Mutations in a minibinder designed against a phosphate transport regulator

The starting design was a 70-residue helical minibinder, modelled against a mostly helical site on a phosphate transport regulator from Gammaproteobacteria.

Target sequence: MFARFMPKEVKFFDLFNAQAHEIKLGAEALVAMLSALNHSEAQADIFAKEIDTIEDRADKINYQTVALLHSTFITPLDRDEIHQLTTQLDNVLDMIQNAARTMRVYNVRTATPEAIEFGRIIQLAAAKVAEGVALLSNMDNATAILAVCRDIDRLENEADEVLRTAMSKLFREEDNVKELIKLKGIYERLESVTDYCDNVGNLLQAIVLENS

Starting binder sequence: FKQYGFPLLEMARDYPPEFRDGIIERAERAGNPALVARARAAFAKIDNGEGSDEDLAQRLADIWEVIQTN

Residues numbered up to 70 here belong to the binder, and those above 160 to the target. Binder helix 1 lay along Val177, Ile181 and Lys184, while Met11, Tyr15 and Phe19 gathered around Phe171. Helix 2 formed salt bridges with Arg164, Arg172 and Asp175, and helix 4 contributed Trp64 and Gln68. All structures and outcomes were computed predictions, with nothing measured in a laboratory.

1. F19V shortened a helix 2 residue that rested against Phe171. The variant ranked far worse than the starting design. Val19 still reached Phe171, but Tyr15 no longer did and Met11 lost Ile181, suggesting that the larger ring had organized the surrounding packing.

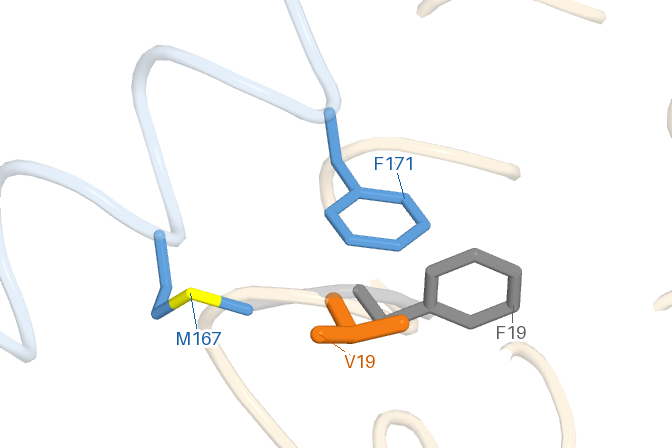
F19V beside Met167 and Phe171, with the old side chain in gray, the new one in orange and target residues in blue. Each close-up shows one of several predicted models, with close polar atoms joined by dashes; the text goes by what most predictions agree on, which may be fewer bonds.

2. R26F replaced the helix 2 arginine that paired with Asp175 and hydrogen-bonded to the backbone of Phe171, Arg172 and Glu174. The predicted effect was strongly negative. No reliable pose emerged, probably because a phenyl ring supplies neither positive charge nor hydrogen-bond donors.

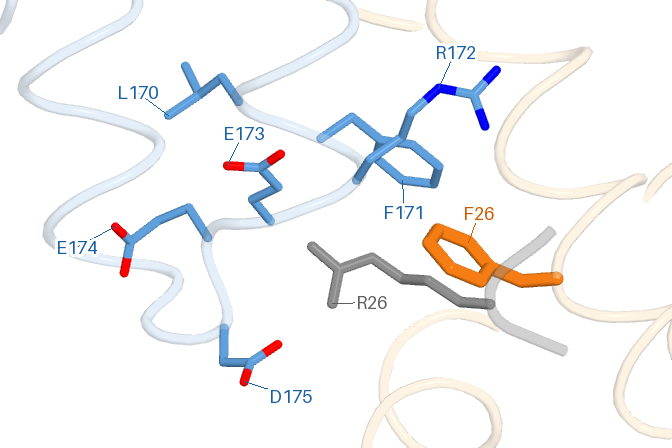
R26F and the target segment from Leu170 to Asp175.

3. G22E added an acidic side chain to helix 2, where glycine had only grazed Phe171 and Arg172. It was expected to hurt considerably. Glu22 packed against both, but Glu25 lost its salt bridge to Arg172, so the newcomer may have crowded an existing pair.

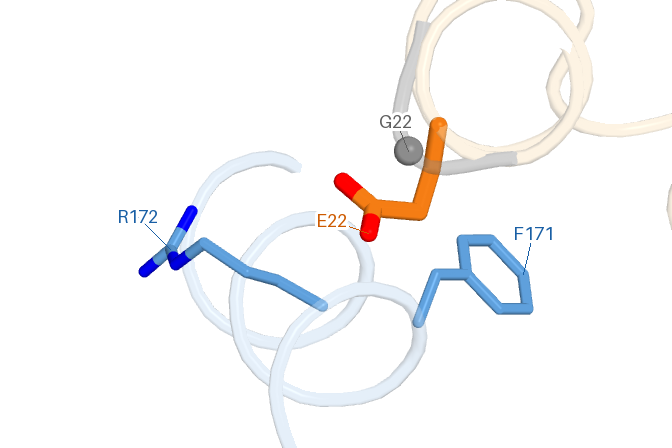
G22E next to target Phe171 and Arg172.

4. M11E put a charge on helix 1 where methionine had nestled among Phe171, Leu180, Ile181 and Lys184. This variant ranked far worse and could not be placed with confidence. Burying a carboxylate in a largely nonpolar patch was the likely cost.

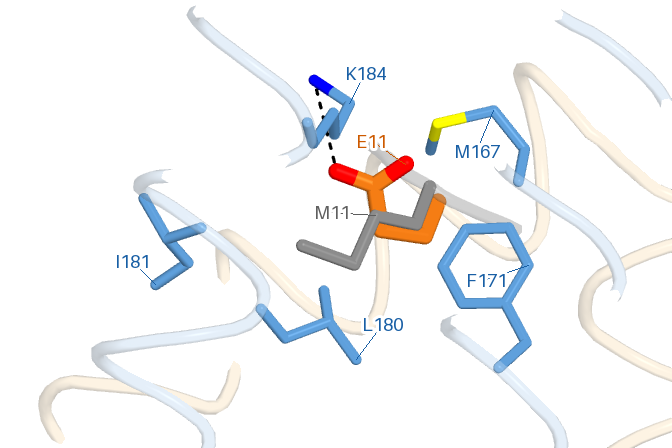
M11E among target Phe171, Leu180, Ile181 and Lys184.

5. Y15H changed the loop residue that contacted Met167, Phe171 and Lys184 and hydrogen-bonded to Glu188. The predicted effect was positive, and the variant became the running best. His15 kept those interactions and added Leu163, while Asp14 gained a salt bridge to Lys184 and Glu18 lost its bridge to Arg164. The smaller polar ring may have let the loop settle more snugly.

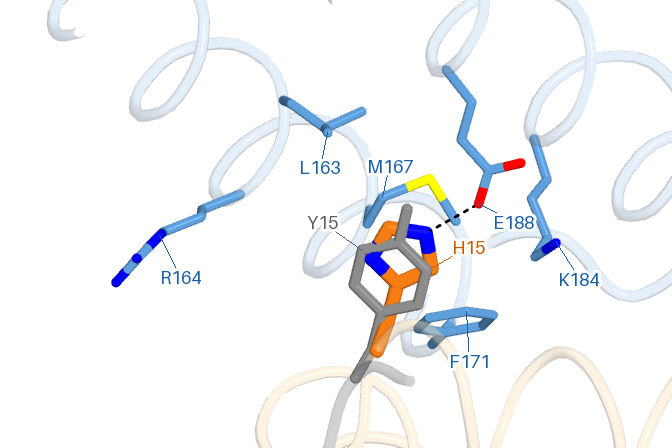
Y15H with target Leu163, Met167, Phe171, Lys184 and Glu188.

6. K45L, made with Y15H carried forward, altered a helix 3 residue lacking any consistent target contact. The ranking was essentially unchanged, and the mutation was not kept. Leu45 likewise stayed off the interface, which probably explained the neutral result.

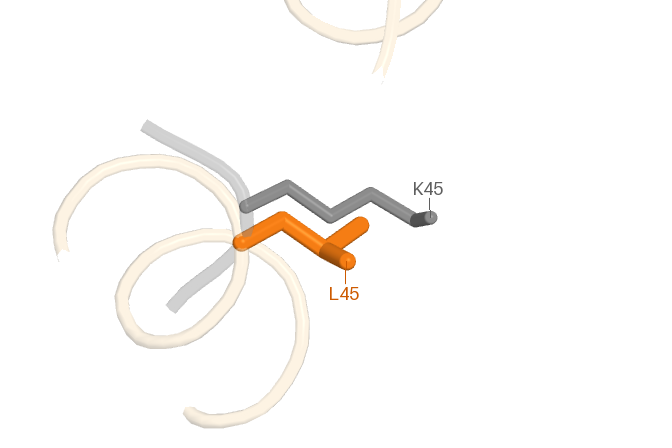
K45L, with no target residue near enough to be drawn.

7. Y4F/F19L removed the hydroxyl from a helix 1 tyrosine lying against Val177, Lys178 and Ile181, along with the ring at position 19 that met Phe171. Together they ranked far worse than the running best. Phe4 lost Lys178, Leu19 still touched Phe171, and Trp64 lost Asp175. A need for phenylalanine at position 19 would agree with F19V, but neither mutation was tested alone.

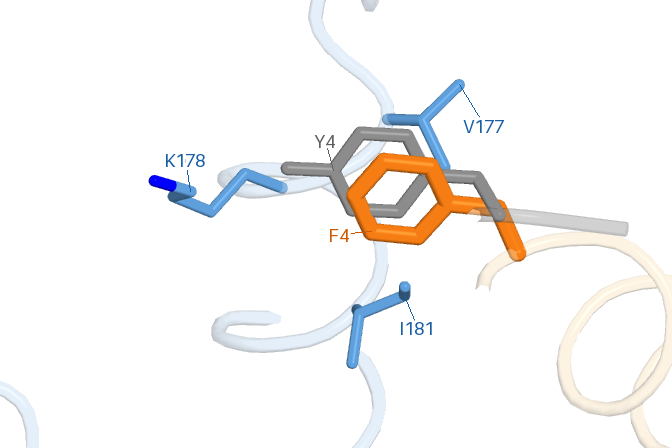
Y4F near target Val177, Lys178 and Ile181.

8. D14Q neutralized a helix 1 aspartate that paired with Lys184 but sat near the similarly charged Glu188. A large negative effect was predicted. Gln14 offered Lys184 only a hydrogen bond, and His15 lost its contact with that lysine. The salt bridge apparently mattered more than relief from repulsion.

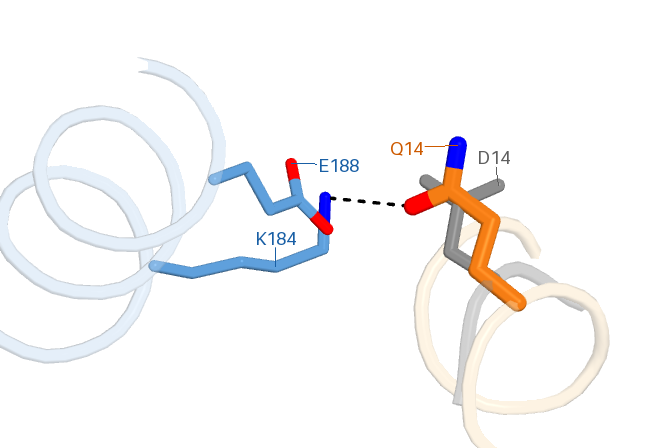
D14Q alongside target Lys184 and Glu188.

9. E10D/W64L shortened a helix 1 glutamate that by now only brushed Lys184, and replaced the tryptophan covering Asp175, Val177 and Leu180. The pair was expected to hurt substantially. Asp10 remained marginal, Leu64 reached only Val177, and Arg26 lost its hydrogen bond to the Phe171 backbone. Reduced coverage at position 64 was a plausible cause, although this variant did not separate the mutations.

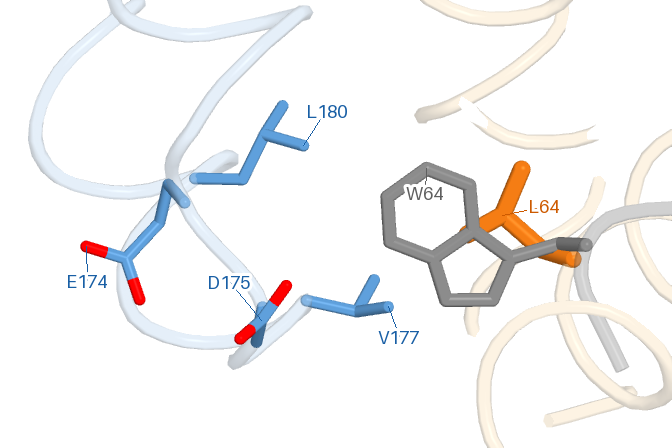
W64L facing target Asp175, Val177 and Leu180.

10. H15W/G22D enlarged the histidine that contacted Leu163, Met167, Phe171, Lys184 and Glu188, and put an acid where glycine skimmed Phe171 and Arg172. The result ranked far worse, with no dependable pose. Either an oversized ring or another acid at position 22 could have been responsible.

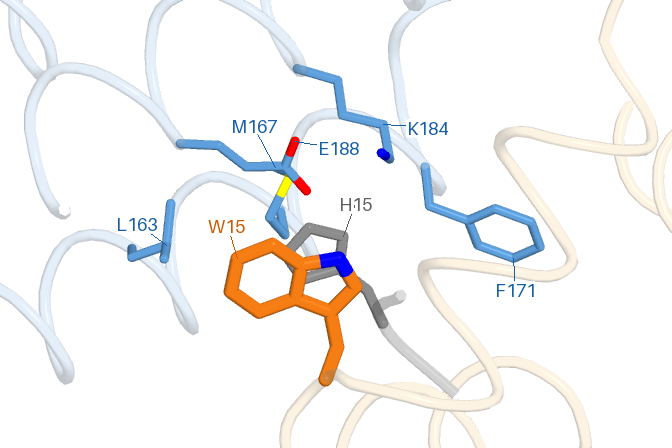
H15W amid target Leu163, Met167, Phe171, Lys184 and Glu188.

11. F19R/E25K placed positive charges at helix 2 positions that had packed against Phe171 and paired with Arg172, respectively. The predicted effect was sharply negative, and the binder's placement became uncertain. Arg19 may have suited its nonpolar surroundings poorly, and Lys25 may have repelled Arg172, but their shares were unknown.

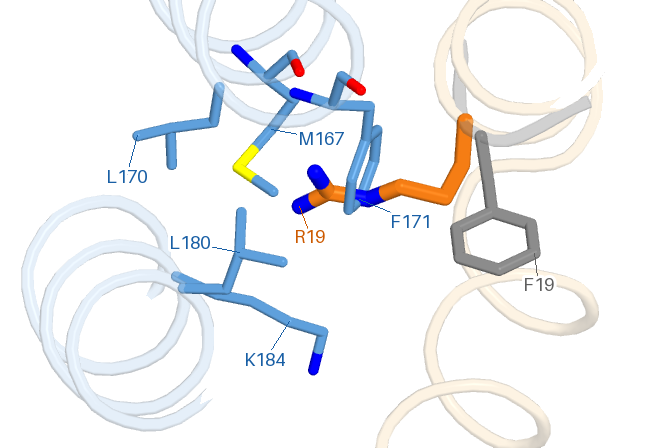
F19R laid onto the earlier design's pose, near target Met167, Phe171 and Leu180.

12. P17E/G22A changed a helix 2 proline with no lasting target contact and the glycine that lightly touched Phe171 and Arg172. This combination ranked better and became the running best. Glu17 and Glu18 both formed salt bridges with Arg164, and Ala22 packed against Phe171 and Arg172, although Glu18 lost contact with Met167. Unlike glutamate at position 22, the small, helix-favoring alanine left the Glu25 salt bridge intact. The gain could have come from charge pairing, packing or both.

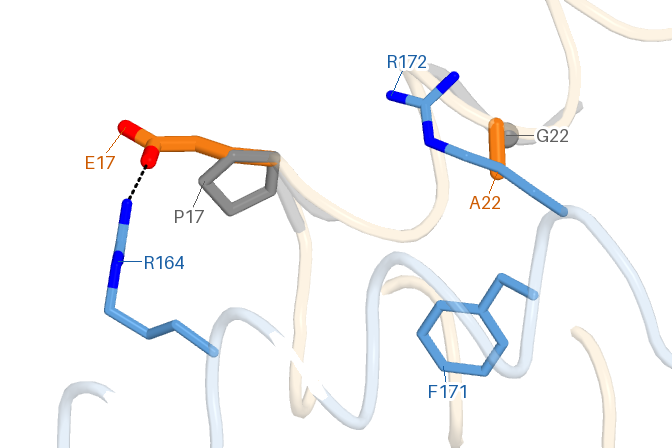
P17E/G22A with target Arg164, Phe171 and Arg172.

13. R26V, made on the design now carrying Y15H/P17E/G22A, removed the arginine that engaged Asp175 and the nearby target backbone. It was expected to hurt severely, and no trustworthy pose was found. As with R26F, a nonpolar side chain presumably could not replace those polar bonds.

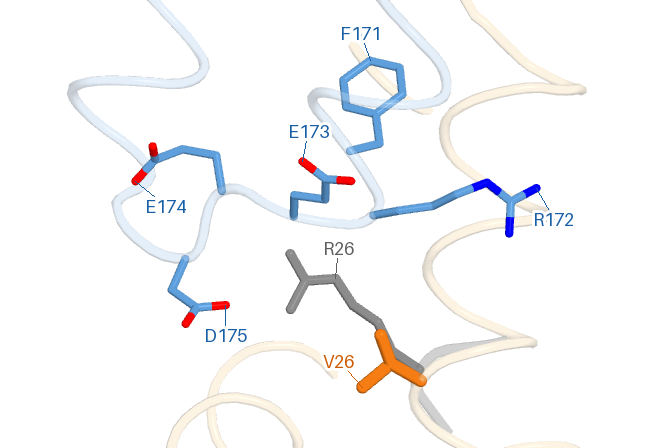
R26V laid onto the earlier design's pose, beside target Phe171 through Asp175.

14. W64N substituted a small polar residue for the helix 4 ring spanning Asp175, Val177 and Leu180. It ranked far worse than the running best. Asn64 scarcely reached Val177, and Arg26 lost hydrogen bonds to the backbone of Arg172 and Glu174, though Gln68 gained one to that of Asp175. Together with variant 9, this suggested that tryptophan both covered the patch and helped position Arg26.

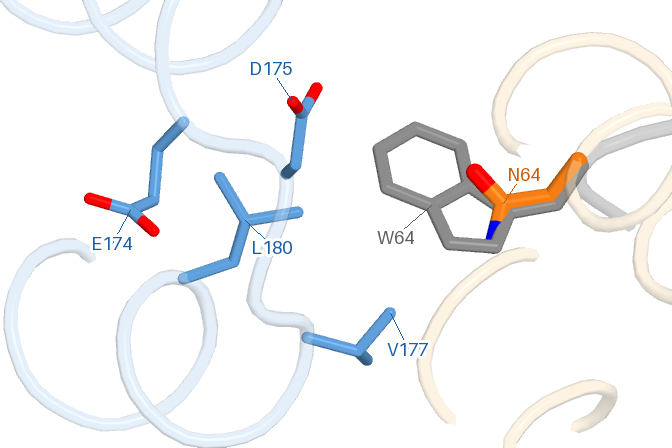
W64N opposite target Glu174, Asp175, Val177 and Leu180.

15. D14E lengthened the acid that packed and paired with Lys184. The predicted effect was negative, though not large as it had been for D14Q. Glu14 kept the salt bridge, but neither it nor His15 packed against Lys184, and Glu17 and Glu18 lost their bridges to Arg164. The extra methylene may have shifted the adjoining loop.

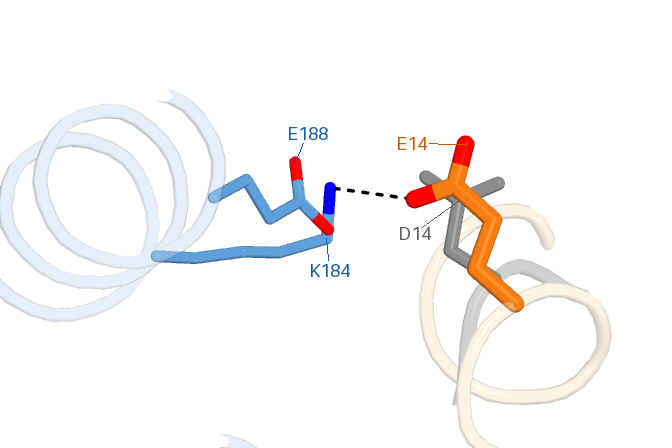
D14E near target Lys184 and Glu188.

16. F19D exchanged the ring resting on Phe171 for a short acid. The variant ranked far worse and had no convincing pose. Like the other substitutions here, it pointed to a need for a large nonpolar ring.

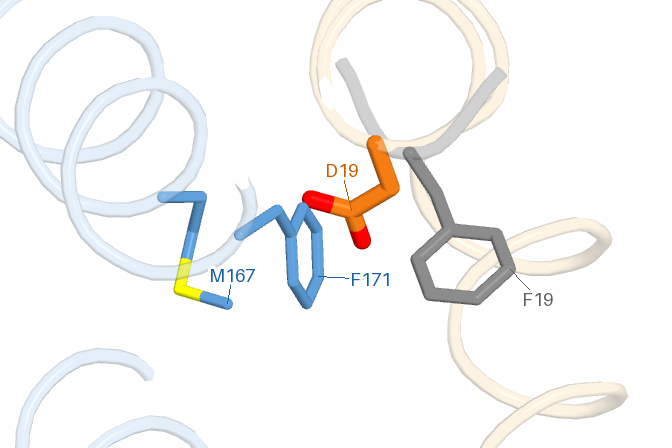
F19D laid onto the earlier design's pose, with target Met167 and Phe171.

The best design overall was variant 12, carrying Y15H/P17E/G22A. It ranked far better than the start, and its interface was predicted with confidence.

Final binder sequence: FKQYGFPLLEMARDHPEEFRDAIIERAERAGNPALVARARAAFAKIDNGEGSDEDLAQRLADIWEVIQTN

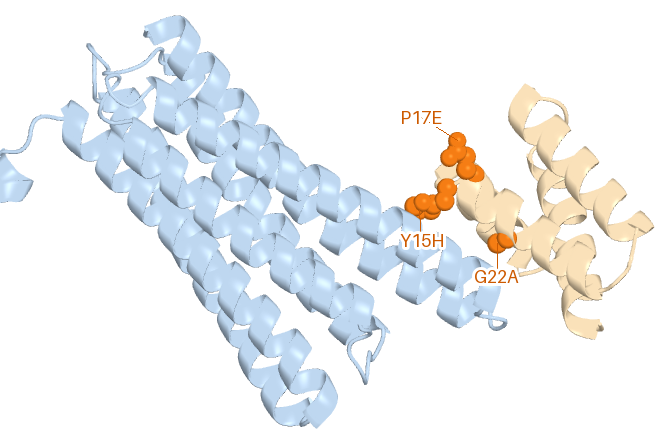
The final complex, with the target in pale blue, the binder in pale orange and the side chains changed by Y15H/P17E/G22A as orange spheres.

The predictions favored a binder that met target Phe171, Val177, Leu180 and Ile181 with substantial nonpolar side chains: methionine at position 11, phenylalanine at 19 and tryptophan at 64. Around these, they favored arginine at 26 for Asp175 and the adjacent backbone, aspartate at 14 for Lys184, and histidine over tyrosine at 15 beside Glu188. The best design also set acids at 17, 18 and 25 against Arg164 and Arg172, with a small alanine at 22, although those contributions were not isolated. The predictions argued against charges at 11 or 19, smaller side chains at 19 or 64, nonpolar residues at 26, an acid at 22, and a longer or neutral residue at 14.